Reshaping a minibinder against a Pseudomonas SleB domain protein

The target was a Pseudomonas protein containing a cell wall hydrolase SleB domain, and the sequence used may be just one domain of it.

Target sequence: MTATEKDRDILARTLWGEARGEGLAGQIAVAWTIRNRVEMDLHNDGKPDWWGEGYAGVCQKAWQFSCWNKNDPNFPFLSGAKPISAAQYAQAQQAALGVIDGKQPDPTGGATHYYATTMPKAPAWTARAKQTLKLGRHIFFKDVP

The starting design, a 68-residue minibinder: DMADEYDEAFDGDDEEAYERANRLSDEHYERLEDRGLLDEELRQQMGNYPPRSPEFRRLFRKYYRRLQ

In silico complex, binder last:
């Protein structure tokens, strides 16, 4: 499966929206959760996962990343109505391409989910999942039921 | 009713059932977004459960009825 220029751009914008303050390592970790979803086949029947197809599909899938909500303060930047700073976009693009092209190893141990430590309390789903990494303001999990 | 249609599609095991359930989930999200009902807590309750989980299904029906 070959990532398109749209996939690369959408992933970079998603990393900006989700992790622009986390540095390169944090953006790589978030990008890997997205890559792990892109490569997952939850049905064992070869059909695309419910989380979307390809990087753009997973990033923009309903429910998954609130920065794509039309009323989110970041949405004008993600849609291109307002410019993302060149420096911030370049860092996000570096993380996105490094993960898509297989040049950055997965630091998350196969995680598919994370939550931000700024939330008042951990989401209920974390109780039945395995924490694999805490990095910056994100805690990463695999085996989410 | 859309919630019943989702449940029937949720229980299906062919490609058309999967596509139908996925479309209905996306439509439900859009309705909640248009009504200003999405916040991070709701997204975490519904969106971070695996697709086709019992938790997602129950919350789908709960919030769908509120939109009617």
């Amino acid at each position: 499966m070959t990532a398109t220029e749209k996939d690369r751009d959408i992933l970079a914008r998603t990393l900006w929206g989700e992790a622009r303050g986390e540095g390169l390592a944090g953006q790589i970790a978030v990008a890997w959760t997205i890559r792990n979803r892109v490569e997952m086949d939850l049905h064992n029947d070869g059909k695309p996962d419910w989380w979307g197809e390809g990087y753009a599909g997973v990033c923009q899938k309903a429910w998954q990343f609130s920065c794509w909500n039309k009323n989110d303060p970041n949405f004008p930047f993600l849609s291109g109505a307002k410019p993302i700073s060149a420096a911030q976009y370049a860092q996000a693009q570096q993380a996105a391409l490094g993960v898509i092209d297989g040049k950055q190893p997965d630091p998350t141990g196969g995680a598919t989910h994370y939550y931000a430590t700024t939330m008042p309390k951990a989401p209920a789903w974390t109780a039945r999942a395995k924490q694999t990494l805490k990095l910056g303001r994100h805690i990463f999990f695999k085996d989410v039921p | 009713d859309m919630a019943d249609e989702y449940d029937e599609a949720f229980d299906g095991d062919d490609e058309e059932a999967y596509e139908r359930a996925n479309r209905l989930s996306d439509e439900h999200y859009e309705r909640l977004e248009d009504r200003g009902l999405l916040d991070e807590e709701l997204r975490q309750q519904m969106g971070n459960y695996p697709p086709r989980s019992p938790e997602f299904r129950r919350l789908f029906r709960k919030y769908y009825r509120r939109l009617q």

The site on the target included loops bearing Trp50, Trp51 and Lys61 to Phe65, the stretch from Ser66 to Asn71, a strand from His113 to Tyr115, and the region from Met119 to Trp125. Every structure here was predicted, and every outcome came from scoring those modelled interfaces, with nothing measured. The starting design, which had no reliable pose on the target, served as the first lead.

The first variant paired H28V in binder helix 2 with N48H in helix 3, and was level with the start by the score. The binder still could not be placed with confidence, so there were no contacts to interpret.

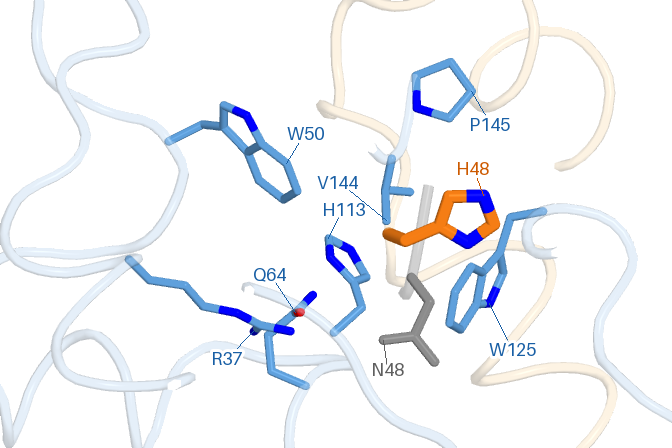
N48H near target Gln64, His113 and Trp125, with the old side chain in gray, the new one in orange and target residues in blue. The close-ups each come from a single predicted structure, whose polar contacts are dashed; the text goes by what most predictions agree on, which may be fewer bonds.

P50M, in a binder loop, left predicted binding about the same. Trading the rigid proline for a flexible methionine produced no settled pose either.

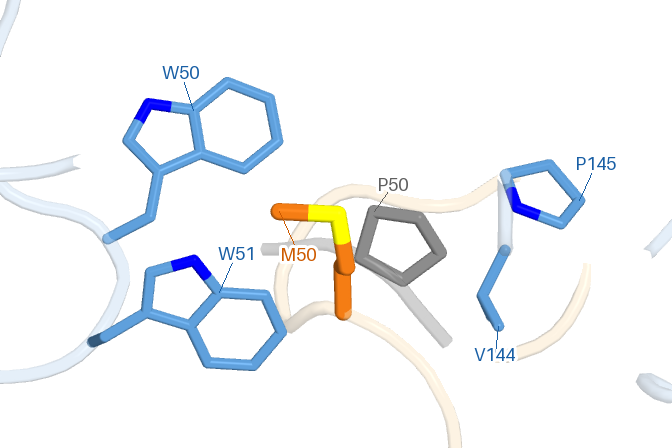
P50M with target Trp50, Trp51, Val144 and Pro145.

Y29H together with N48A was predicted to boost binding greatly. A defined pose appeared, in which binder His29 lay against target Ala62 and Trp63 and hydrogen-bonded to Asn69. Binder Ala48 rested on target Trp125, with its backbone hydrogen-bonded to His113. Smaller side chains may have let the two helices approach the target, though neither mutation could be credited alone. This variant became the current lead.

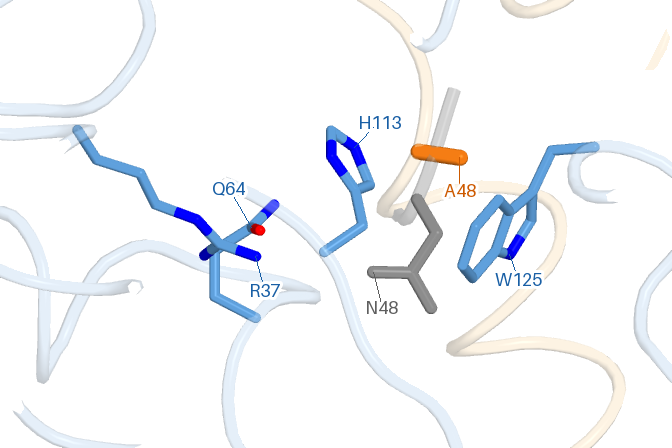
N48A with target Arg37, Gln64, His113 and Trp125.

D26I, in helix 2, underperformed badly in silico. Binder Asp26 had formed a salt bridge with target Lys61, which isoleucine cannot do, and the pose became uncertain again. That charge pair probably helped hold the helix in place.

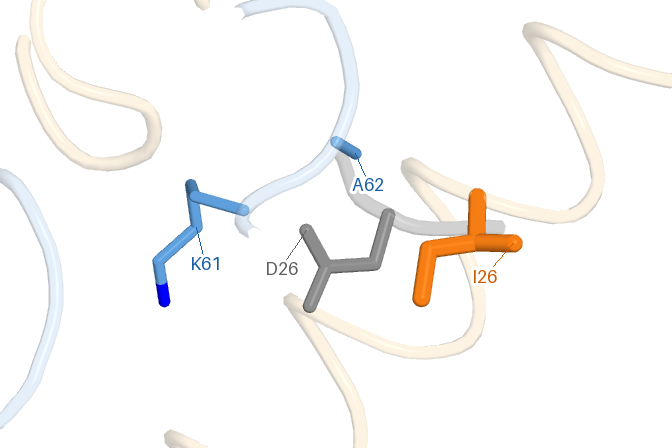
D26I with target Lys61 and Ala62.

N22D, one turn earlier, was expected to give a stronger binder and was carried forward. Binder Asn22 had only grazed target Trp50 and Lys61, whereas the negatively charged Asp22 formed a salt bridge with Lys61. Binder Asp26 gave up its own bridge, and Ser25 and Arg43 lost contacts with target Trp63 and Gln64, respectively. The net gain suggested that position 22 was the better place from which to reach the lysine.

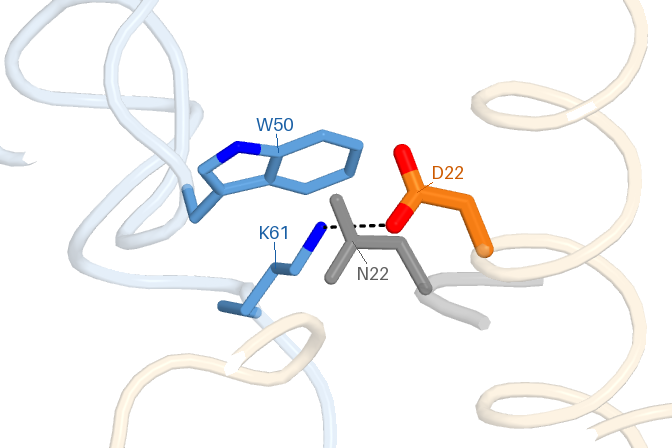
N22D with target Trp50 and Lys61.

Y64F, which removed a hydroxyl from helix 4, was inferior to the current lead by the score. Neither ring had a lasting contact with the target, so the contacts did not explain the drop.

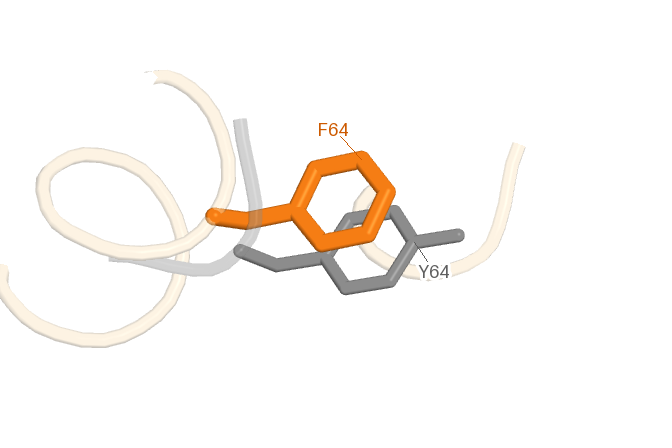
Y64F, with no target residue near enough to draw.

The loop mutation R52Q was predicted to diminish binding. Binder Arg52 had just brushed target Trp50, and glutamine made no consistent contact. Binder Leu42 came off target Trp63, while new contacts formed elsewhere, including a salt bridge from binder Asp34 to target Lys70. Losing the charge may have shifted the pose, but no clear cause stood out.

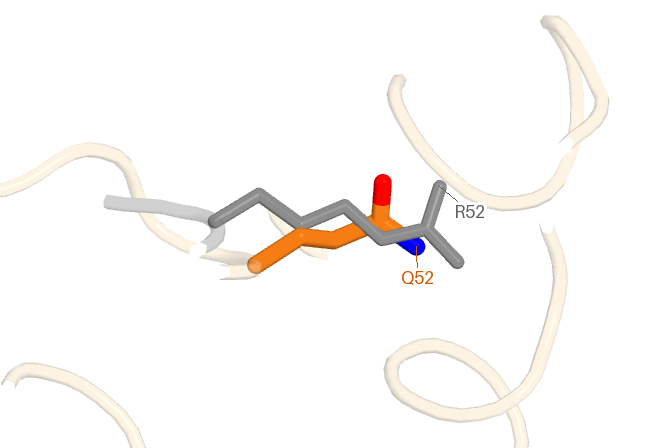
R52Q, with the old binder laid onto the new pose and no target residue near enough to draw.

Combining Y18W and A48R was expected to make a much weaker binder. Binder Trp18 added target Trp50 to the Lys47 contact that tyrosine had made. Arg48 stayed on target Trp125 but hydrogen-bonded to the Tyr114 backbone, and the bond to His113 disappeared, as did binder Glu33's bond to target Asn71. Arginine may have been too long for this spot, although its effect could not be separated from the tryptophan's.

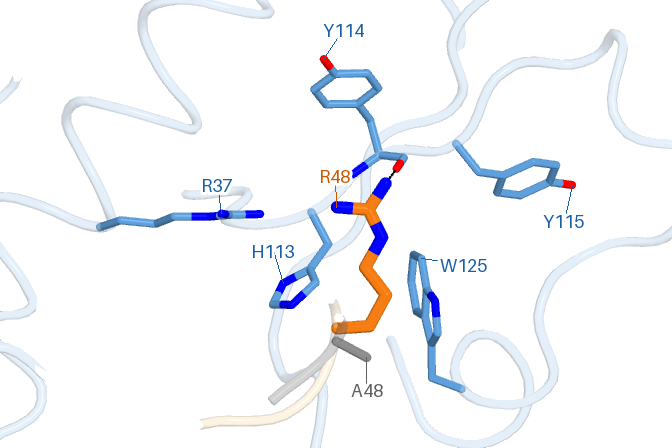
A48R with target Arg37, His113, Tyr114, Tyr115 and Trp125.

Q44R, in helix 3, was far inferior by the score. Binder Gln44 had nestled against target Met119 and Pro123 and hydrogen-bonded to Trp125, and arginine kept only the Met119 contact. Binder Glu40 also left Met119, and Glu33 lost its bond to target Asn71. A shorter, neutral amide seemed to fit this largely nonpolar patch better.

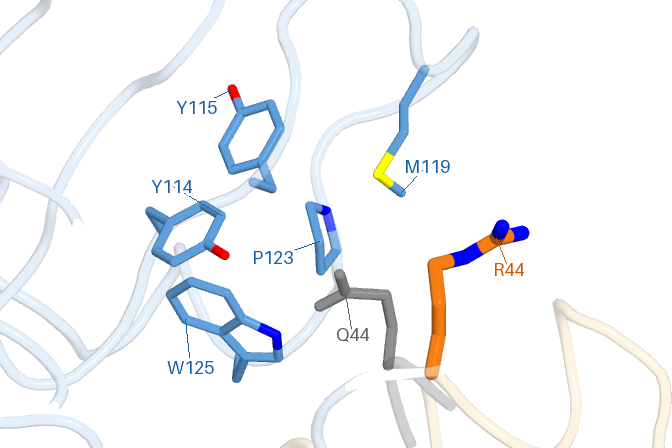
Q44R with target Tyr114, Tyr115, Met119, Pro123 and Trp125.

With G47K, the design underperformed in silico. Lysine preserved the glycine's backbone hydrogen bond to target Gln64 and added packing there, while binder Glu30 gained a salt bridge to target Lys70. However, the bond from binder Glu33 to target Asn71 and the contact of binder Glu40 with target Met119 both went. Making room for a side chain may have nudged the binder out of position.

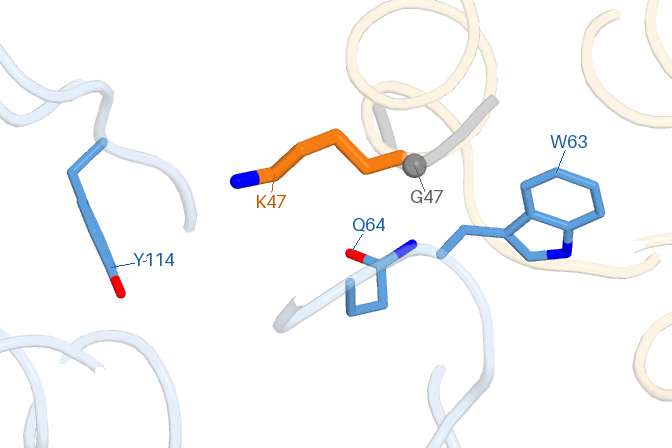
G47K with target Trp63, Gln64 and Tyr114.

P50H performed about as well in silico as the current lead and was not kept. The binder's proline had leaned on target Trp50 and Trp51, whereas histidine met target Leu42 and Trp50, and binder Tyr49 reached target Trp125. It looked like an even trade.

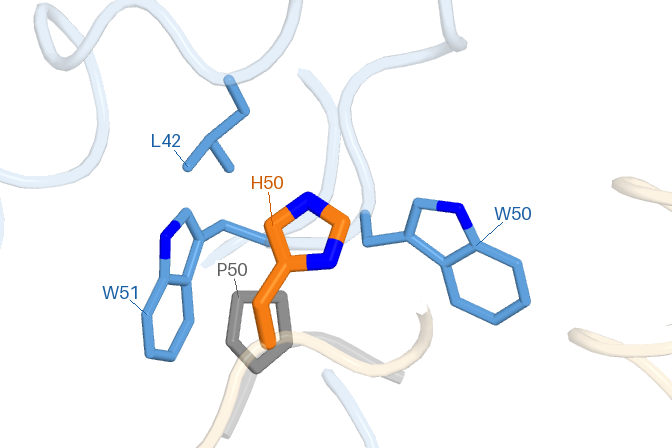
P50H with target Leu42, Trp50 and Trp51.

The pair D22N and A48G was predicted to diminish binding. Binder Asn22 lay against target Trp50, handing the Lys61 salt bridge back to binder Asp26. Gly48 retained the backbone bond to target His113 but had no methyl group to set against Trp125, and binder Gln44 lost its bond to that tryptophan too. Undoing N22D probably cost something, so the glycine's share was unclear.

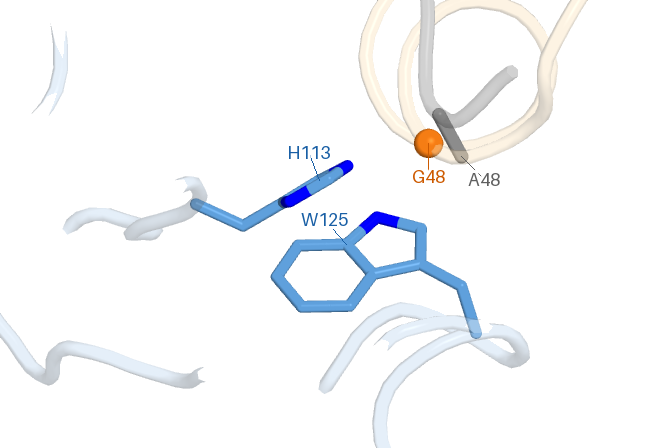
A48G with target His113 and Trp125.

F56H, in helix 4, outperformed the current lead in silico and replaced it. Binder Phe56 had packed against target Trp63, which the smaller, more polar histidine hardly reached. Meanwhile, binder Gln45 settled onto target Ala124 and hydrogen-bonded to the backbones of Ala124 and Trp125. The benefit may have been indirect, with less bulk letting helix 3 sit more favorably.

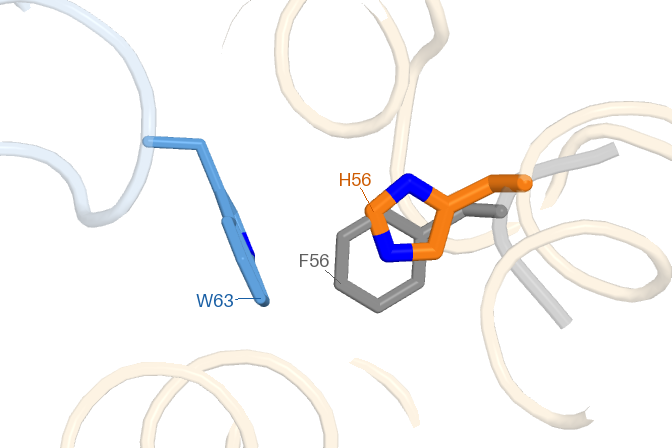
F56H with target Trp63.

Next came G12S in a loop and Y18P in helix 2, which together were superior by the score and were both kept. In these models, neither position contacted the target consistently before or after, and binder Leu38 lost its packing on target Trp63. The contacts offered no explanation for the gain.

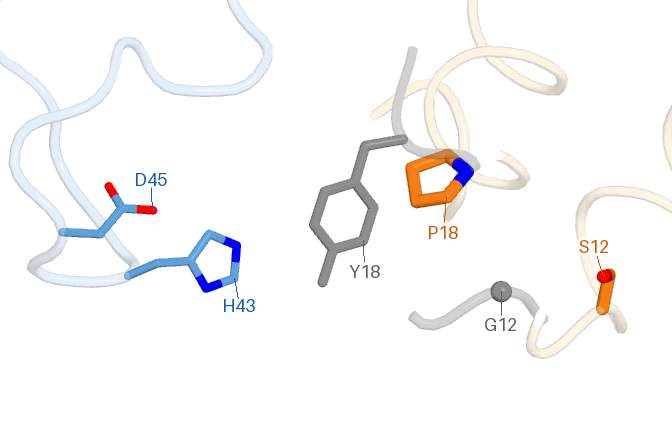
Y18P and G12S with target His43 and Asp45.

A48V was expected to yield a far weaker binder. Valine kept both of alanine's contacts, with target His113 and Trp125, and binder Leu38 picked up target Asn69. Yet binder Gln45 lost its hold on target Ala124 and Trp125. As a lone mutation, this was the clearest sign that position 48 had little room: two extra methyl groups apparently displaced the neighboring part of the helix.

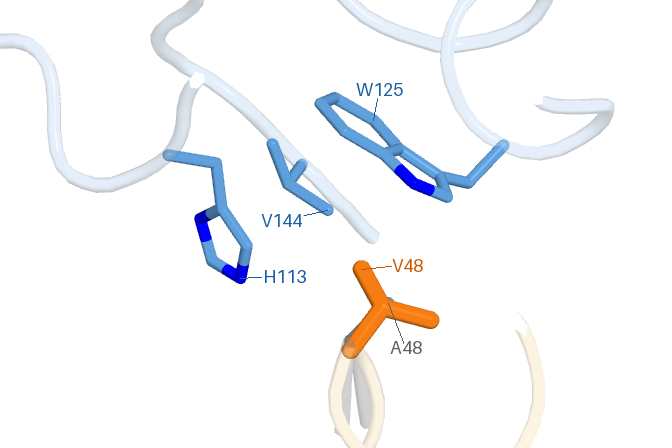
A48V with target His113, Trp125 and Val144.

D22F with A48N was predicted to diminish binding sharply. Binder Phe22 exchanged the Lys61 salt bridge for packing on target Pro48 and Trp50. Binder Asn48 touched and hydrogen-bonded to target Trp125 but lacked the bond to His113. Binder Gln44 lost its backbone bond to Trp125, and Gln45 came away from target Ala124. The missing charge, the added bulk at 48 or both could have been responsible.

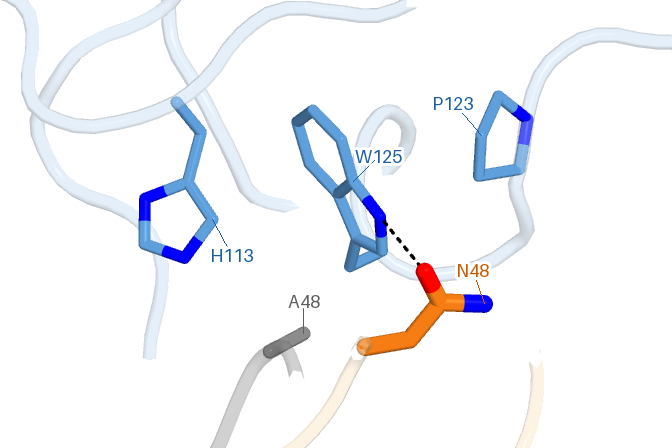
A48N with target His113, Pro123 and Trp125.

E33S plus Q45E left predicted binding essentially unchanged, and the current lead stood. Binder Ser33 kept the backbone bond to target Asn71 but shed glutamate's contacts with Asn69 and Lys70. Binder Glu45, unable to donate side-chain hydrogen bonds as glutamine had, only skimmed target Ala124. New contacts may have compensated, including a salt bridge from binder Glu55 to target Arg128 and a bond from binder His29 to the target Trp63 backbone.

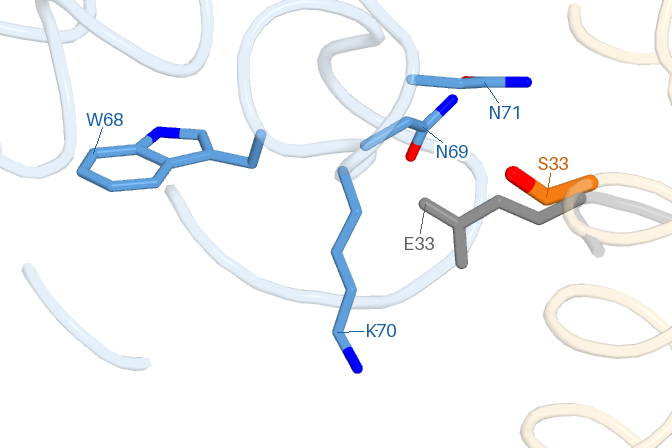
E33S with target Trp68, Asn69, Lys70 and Asn71.

The best design overall carried G12S, Y18P, N22D, Y29H, N48A and F56H. It had a confidently modelled interface and was expected to be a much stronger binder than the start.

Final sequence: DMADEYDEAFDSDDEEAPERADRLSDEHHERLEDRGLLDEELRQQMGAYPPRSPEHRRLFRKYYRRLQ

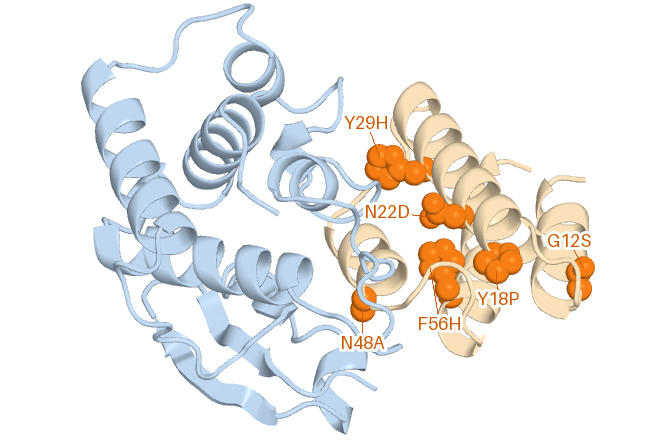
The final complex, with the target in pale blue, the binder in pale orange and side chains that differ from the start as orange spheres.

For this target, the predictions favored an interface built around two tryptophans. Target Trp63 was surrounded by binder His28, His29, Leu32, Leu42, Arg43 and Met46, with Ser25 adding a hydrogen bond, though most of these were never varied. Target Trp125 was best met by alanine at binder position 48, whose backbone reached His113, and by a neutral glutamine at 44. Binder Gln45 added bonds nearby, but it and Glu33 could be replaced together at little predicted cost.

The models also favored an acidic partner for target Lys61, preferably Asp22, along with glycine at binder position 47 and histidine over phenylalanine at 56. Position 50 accepted proline or histidine, while Arg52 and Tyr64 were worth keeping for unclear reasons. They argued against leaving target Lys61 unpaired and against extra bulk at binder positions 44, 47 and 48, where a larger side chain could hold on to local contacts while its neighbors lost theirs.